# Tuning a minibinder against UDP-N-acetylglucosamine kinase

The target is UDP-N-acetylglucosamine kinase from Cytophagales.

Target sequence: MNIYVIAGPPGIGKSTSGKNFIPRKTPIIDQDLAGYQYKKQGFSDYRDLASLSTQQKVRDHLFVQKNFALELNLGFSSHYEYLKSISGFDPSNRVHLLLFFTDNLSLCIDRAKIRHLSGGHEVKQEIIEEMYASTLPLFEQHKKLFSSVRLIDVQNTIITEPRQHSENLPAWISTNNLTGYLLN

Starting minibinder sequence: MSKEEERDLLIRKMLTELINIFNVKGLFSEEEIEALLKLVAEIKKDPDSFTIEKLYNIMKKHHGKDVKLTPKKKEKMLKKADKYLEKIRALQ

Predicted structure:
Amino acid sequence: MNIYVIAGPPGIGKSTSGKNFIPRKTPIIDQDLAGYQYKKQGFSDYRDLASLSTQQKVRDHLFVQKNFALELNLGFSSHYEYLKSISGFDPSNRVHLLLFFTDNLSLCIDRAKIRHLSGGHEVKQEIIEEMYASTLPLFEQHKKLFSSVRLIDVQNTIITEPRQHSENLPAWISTNNLTGYLLN
Amino acid sequence: MSKEEERDLLIRKMLTELINIFNVKGLFSEEEIEALLKLVAEIKKDPDSFTIEKLYNIMKKHHGKDVKLTPKKKEKMLKKADKYLEKIRALQ
């Protein structure tokens, strides 16, 4: 079965645009959205409910072999361990990465603040900074997990397969010496 | 989709909905998946062989003391199972 991962640091815009990069009618499993919905319904334990509901949806799709997309930041090693357990559920599983990233940390921080002020859950700036800094190094470390990868730089309107020799890479990759983190 | 593929999918959907009544956390282990697939094959051969206790015993073995089968849960599970089993028998 096919599993799509919509990834990137908090505030990058993956929730707004991620749907556009997956096959039509693919269900999106989004733990943060589930948490917001439970919080809006008045559940004080909305985080635990969202985690349980998300785990149940993932198990359901894996067991019935139904394709799905998962929103997962992939900014911590624990996120990759979780993704490995999903991928390893069956040898036939194929994981497709949609990695949202850009050379603008302030964009991520500012958008996350706007979401918090609009009633969303607060993500501390230090956590956003940590996930942002770890995104490409962790990808480089785990890139063999993926059957396909697309880099989505919505700030510069660039969508590419991130190979080190690709001519259509965002310019900030070479400018910031980030080419070594990409696919061979 | 063949009738055999449709019956297999209905059995997997039924078991998924029943498992979710137990509120089990995490993914399934390899051993647990193997046990669930054996149960799928058994139901596929004979839908009347299924009991709630067969699924409960698998879940309790792999998820421990937090898996409880109360009379209220069993009644809910039987109601859900009966709807699926009716469809599964119709495709034999």
């Amino acid at each position: 079965m096919n599993i799509y991962v919509i990834a990137g640091p908090p505030g990058i815009g993956k929730s707004t645009s991620g749907k556009n990069f997956i096959p039509r009618k693919t269900p999106i499993i989004d733990q943060d959205l589930a948490g917001y919905q439970y919080k809006k319904q008045g559940f004080s334990d909305y985080r635990d409910l969202a985690s349980l509901s998300t785990q149940q949806k993932v198990r359901d799709h894996l067991f019935v072999q139904k394709n799905f997309a998962l929103e997962l930041n992939l900014g911590f090693s624990s996120h990759y361990e979780y993704l490995k357990s999903i991928s390893g559920f069956d040898p036939s599983n194929r994981v497709h990465l949609l990695l949202f990233f850009t050379d603008n940390l302030s964009l991520c921080i500012d958008r996350a603040k706007i979401r918090h002020l609009s009633g969303g859950h607060e993500v501390k700036q230090e956590i956003i900074e940590e996930m942002y800094a770890s995104t490409l190094p962790l990808f480089e470390q785990h890139k063999k997990l993926f059957s396909s990868v697309r880099l989505i730089d919505v700030q510069n309107t660039i969508i590419t397969e991130p190979r080190q020799h690709s001519e259509n890479l965002p310019a900030w990759i070479s400018t910031n010496n980030l080419t070594g983190y990409l696919l061979n | 989709m063949s009738k055999e593929e449709e019956r297999d999918l209905l059995i997997r959907k039924m078991l998924t909905e029943l498992i979710n009544i137990f509120n089990v956390k995490g993914l399934f282990s390899e051993e647990e998946i193997e046990a669930l697939l054996k149960l799928v094959a058994e139901i596929k051969k004979d839908p009347d062989s299924f009991t709630i206790e067969k699924l409960y015993n698998i879940m309790k073995k792999h998820h421990g003391k937090d898996v409880k089968l109360t009379p209220k849960k069993k009644e809910k599970m039987l109601k859900k199972a009966d709807k699926y089993l009716e469809k599964i028998r119709a495709l034999q």

All structures and effects on binding here are computed predictions, not measurements.

## The binder's loop and first helix

Note on K25E: predicted binding goes down sharply. In the starting design, binder loop residue Lys25 only grazes target Leu52, Gln55 and Arg59. With glutamate there, the model cannot place the binder with confidence. The swap reverses a charge, but such light contacts do not explain so large a loss. The starting design remains the current lead.

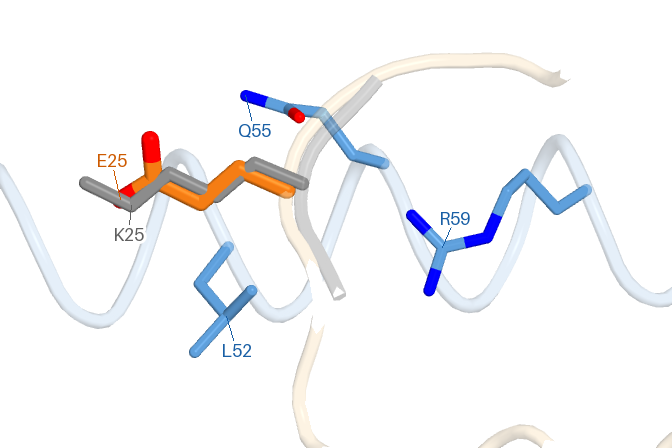
The K25E swap, with the old side chain in gray, the new one in orange, and target Leu52, Gln55 and Arg59 in blue. Dashes in these pictures mark polar contacts in a single prediction; the description keeps to bonds found in a majority of the models.

From what the model says, T16M likely has little effect on binding. Thr16, on the binder's first helix, rests against target Asp60. The longer, flexible methionine keeps that contact and also reaches target Arg59 and Phe63. The wider reach brings no clear benefit in this variant, and the current lead is unchanged.

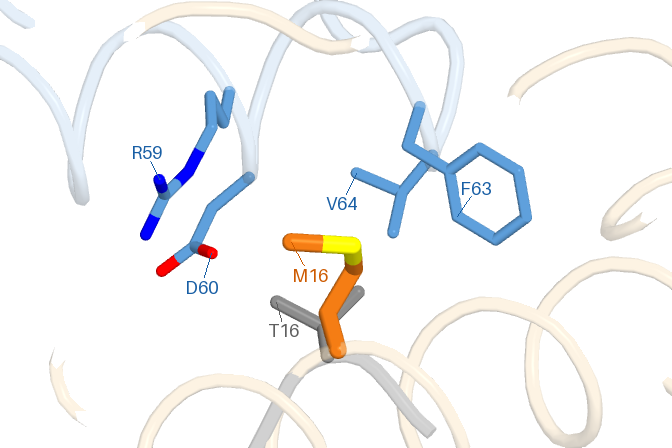
The T16M swap beside target Arg59, Asp60, Phe63 and Val64.

I19V in the binder is predicted to leave binding to the target about as it is. Neither isoleucine nor the smaller valine makes a lasting target contact from this first-helix position, which fits a neutral result. The swap is set aside.

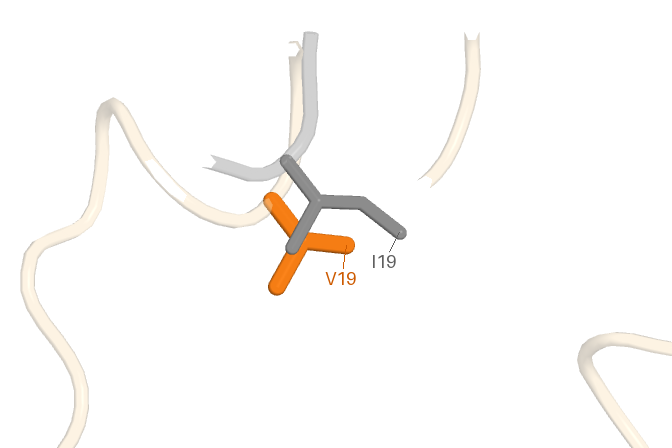
The I19V swap, with no target residue near enough to be drawn.

Benchmarked against the current lead, the R12V variant ranks far lower for predicted binding. Arg12, on the binder's first helix, lies against target Phe63 and hydrogen-bonds to its backbone. The valine variant has no reliable bound arrangement. A short, branched side chain cannot supply that hydrogen bond and probably lacks the reach to cover the ring, so Arg12 stays.

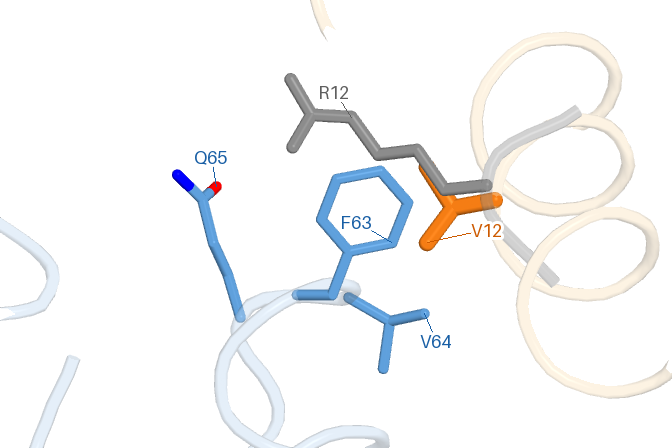
The R12V variant laid onto the earlier design's pose, with target Phe63, Val64 and Gln65.

Carrying R12K+E17S+G26Y, the binder is expected to attach to the target less firmly. In the current lead, binder Arg12 engages target Phe63, while Glu17 on the same helix has no steady partner on the target. The backbone of binder loop residue Gly26 hydrogen-bonds to target Gln55 and Arg59. The variant's placement is uncertain. A bulky tyrosine could disturb the loop, but the loss cannot be assigned to any one swap, and none is kept.

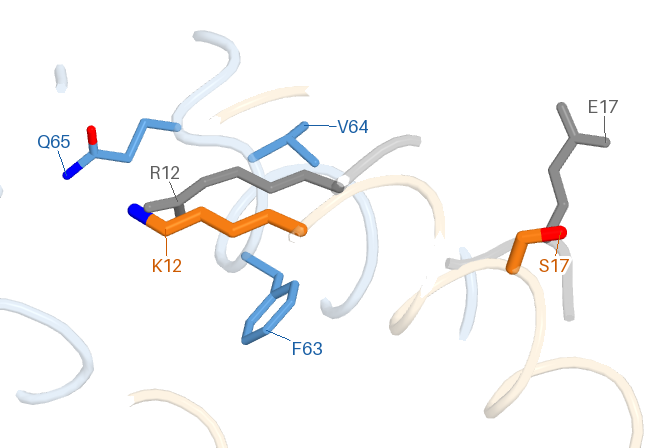
The R12K and E17S swaps, with target Phe63, Val64 and Gln65.

Note on T16M+I19V+K25E: predicted binding goes up by a large margin. Binder Met16 retains the contact with target Asp60 and adds target Phe63, whose aromatic ring suits a pliable, nonpolar side chain. Binder Val19 now brushes target Arg59, and Glu25 skims target Leu52, Gln55 and Arg59 as lysine did. On the binder's second helix, Leu37 and Val40 also come to rest on target Phe63.

Fuller burial of that ring is a plausible source of the gain. No single swap earns the credit: separately, two are predicted to be neutral and K25E strongly harmful, so their effects do not simply add. This variant becomes the current lead, and all three swaps carry forward.

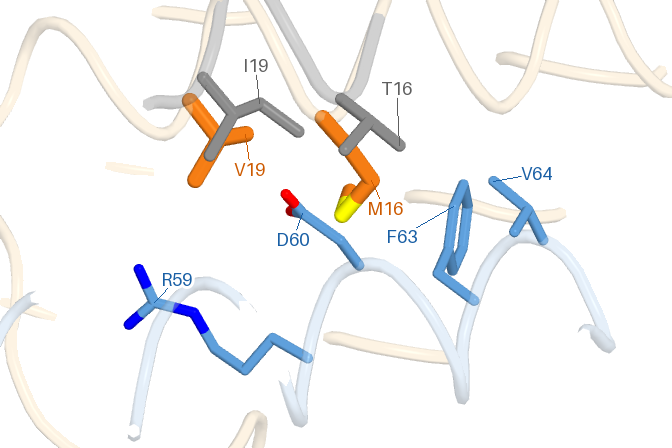
The T16M and I19V swaps, with target Arg59, Asp60, Phe63 and Val64.

## Around the loop at target Gln55 and Arg59

From what the model says, L15N+V24Q+G26T likely diminishes binding greatly. In the current lead, binder Leu15 leans on target Phe63. The backbones of binder Val24 and Gly26 both hydrogen-bond to target Arg59, with Gly26 also bonding to target Gln55. No dependable complex emerges for the variant. A polar asparagine beside the ring or a branched threonine in the loop could each be costly, though the three swaps are not separated here. All are dropped.

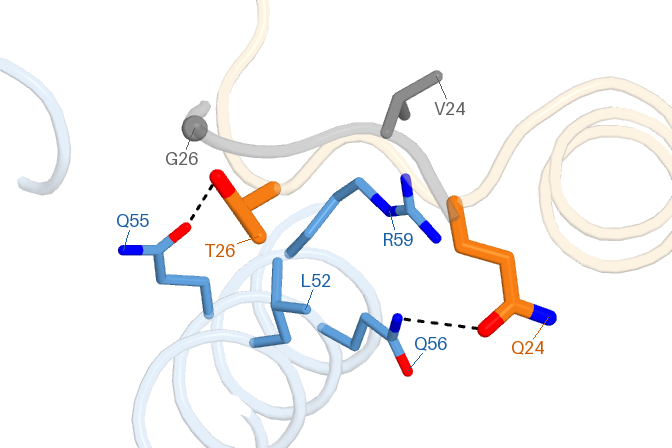
The G26T and V24Q swaps near target Leu52, Gln55, Gln56 and Arg59.

G26Q in the binder greatly weakens modelled binding to the target. Gln26 keeps the backbone hydrogen bond to target Arg59 but loses the one to Gln55. Binder Asn20 gains a backbone hydrogen bond with target Gln56, and binder Glu25 settles against target Leu52, without making up the difference.

Glycine fits tight spaces and adopts backbone angles that other residues find difficult, and the loop may need this to reach both partners. That reading also fits the losses in the variants containing G26Y and G26T. Gly26 is retained.

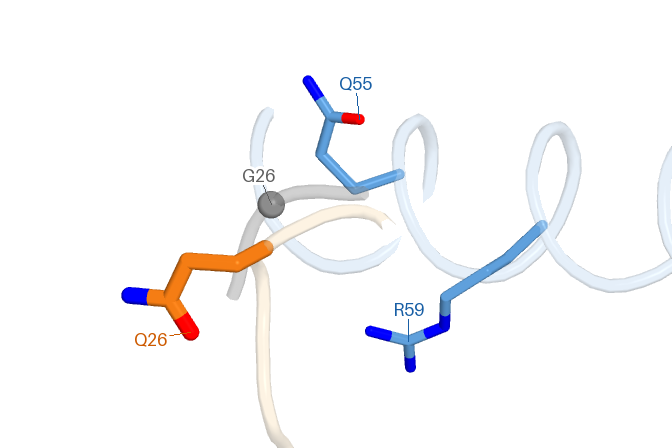
The G26Q swap beside target Gln55 and Arg59.

Benchmarked against the current lead, the E25F variant ranks about equally for predicted binding. Where glutamate makes only glancing contacts, phenylalanine lies against target Ser51, Leu52 and Gln55. Binder Asn20 also gains a backbone hydrogen bond with target Gln56. Covering this partly polar patch with a ring may simply be worth little, and Glu25 stays.

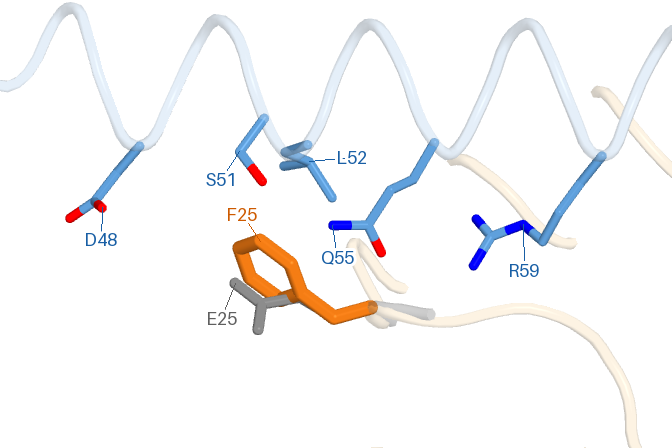
The E25F swap with target Asp48, Ser51, Leu52, Gln55 and Arg59.

## The helices around target Asp60, Phe63 and Val64

Carrying K13N+M16E+L36F, the binder is expected to attach far less firmly. Before the swaps, binder Lys13 just reaches target Val64, Met16 spans target Asp60 and Phe63, and second-helix Leu36 meets target Phe63. Afterwards, the model finds no convincing way to seat the binder. Glu16 would put a negative charge near target Asp60, and Phe36 might crowd the target's ring, but neither effect is isolated. The current lead stands.

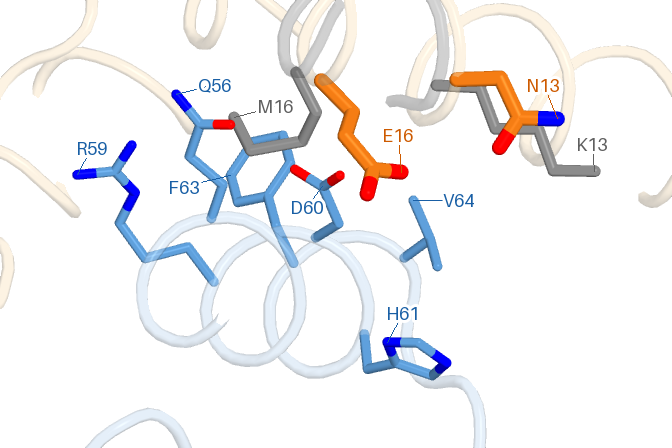
The M16E and K13N swaps laid onto the earlier design's pose, with target Gln56, Arg59, Asp60, His61, Phe63 and Val64.

Note on N20Q: computed binding goes down steeply. In the current lead, Asn20 on the binder's first helix sits against target Gln56 and hydrogen-bonds to target Arg59 and Asp60. Glutamine offers the same amide one carbon farther out, yet leaves the binder's position unresolved. These hydrogen bonds seem to depend on exact side-chain length, and Asn20 is kept.

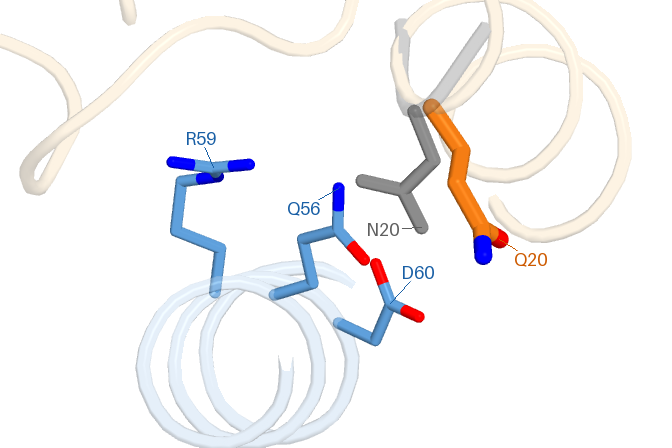
The N20Q swap beside target Gln56, Arg59 and Asp60.

From what the model says, L37F likely diminishes binding by a wide margin. Both leucine and phenylalanine contact target Phe63 from the binder's second helix, so the contacts alone do not explain the drop. The larger, rigid ring may fit poorly among the other binder side chains gathered there. Leu37 stays.

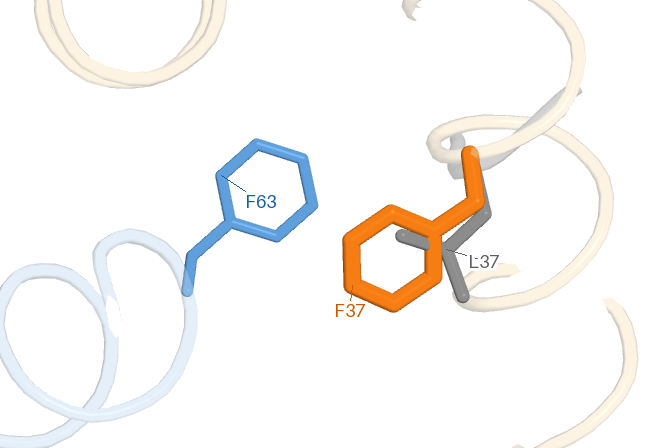
The L37F swap next to target Phe63.

R12K in the binder leaves predicted binding essentially as it is. Lysine loses arginine's hydrogen bond to the backbone of target Phe63 but still lies along target Phe63 and Val64. Taken with R12V, this suggests that a long side chain, perhaps helped by its positive charge, matters more than the hydrogen bond. It also hints that the R12K+E17S+G26Y loss involves the other swaps, although that variant has a different background. The current lead keeps Arg12.

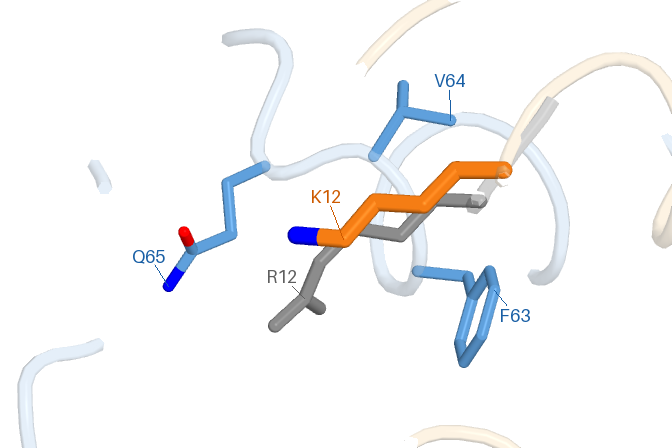
The R12K swap with target Phe63, Val64 and Gln65.

Benchmarked against the current lead, the L9F variant ranks roughly level for modelled binding. Leu9, early in the binder's first helix, has only a faint contact with target Val64, and phenylalanine makes a fuller one. The pairing is nonpolar on both sides but may be too peripheral to matter. The swap is not carried forward.

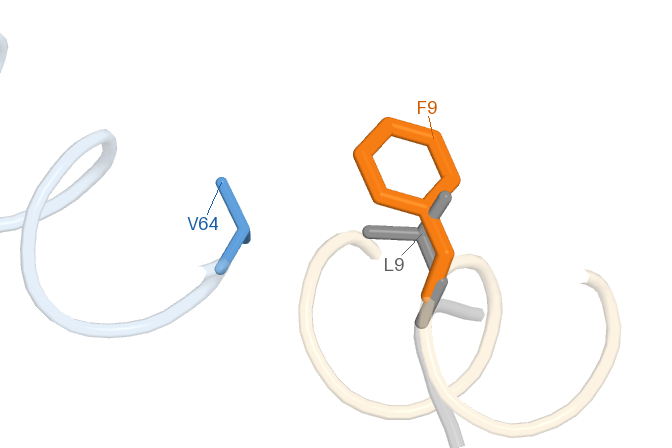
The L9F swap next to target Val64.

## The second helix at target Phe89

Carrying I33K, the binder is expected to attach to the target more firmly. Binder Ile33 offers only a nonpolar contact with target Phe89. Lysine preserves that contact, hydrogen-bonds to the Phe89 backbone and forms a salt bridge with target Asp90. Binder Phe28 also gains a contact with target Phe63.

Lysine probably suits this spot because its hydrocarbon stem can lie on the ring while its charged tip reaches the polar groups beyond. The swap is kept.

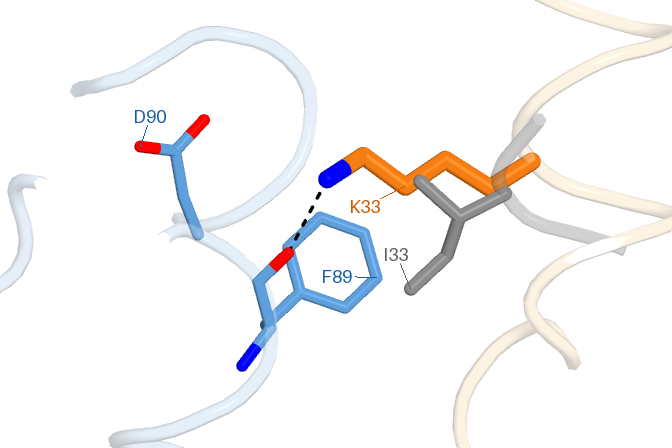
The I33K swap beside target Phe89 and Asp90.

## The whole interface

The best design overall carries T16M+I19V+K25E+I33K and ranks far above the starting design for predicted binding.

Final sequence: MSKEEERDLLIRKMLMELVNIFNVEGLFSEEEKEALLKLVAEIKKDPDSFTIEKLYNIMKKHHGKDVKLTPKKKEKMLKKADKYLEKIRALQ

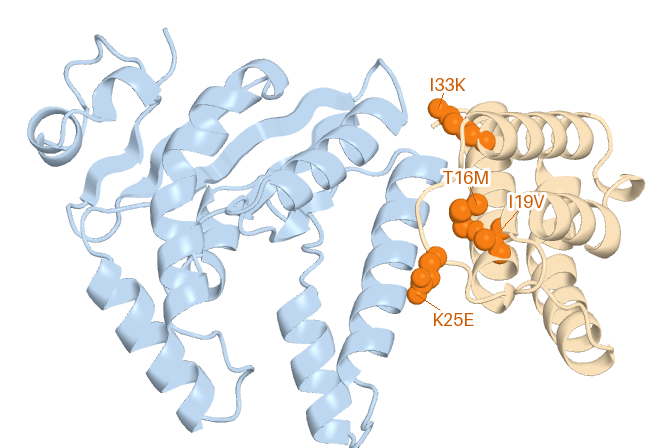
The final complex, with the target in pale blue, the binder in pale orange and side chains that differ from the start as orange spheres.

The predictions favor a binder that surrounds target Phe63 with well-fitted nonpolar side chains, here including Met16, Phe28, Leu36, Leu37 and Val40. A long arginine or lysine at binder position 12 adds to that cover. Nearby, binder Leu27 lies against target Arg59, Leu62, Ser85 and Ile86, though no variant tests it.

Among the polar contacts, the predictions favor asparagine at binder position 20 for target Arg59 and Asp60, and glycine at position 26 so that the loop backbone can meet target Gln55 and Arg59. At binder position 33 they prefer lysine to isoleucine, apparently because it serves both target Phe89 and Asp90.

The changes to avoid in the binder, by these predictions, are shortening position 12 to valine, lengthening Asn20, replacing Gly26 and enlarging Leu37 to phenylalanine. Extra aromatic contact at position 9 or 25 brings no clear gain. Met16, Val19 and Glu25 are favored as a set, since none improves predicted binding alone.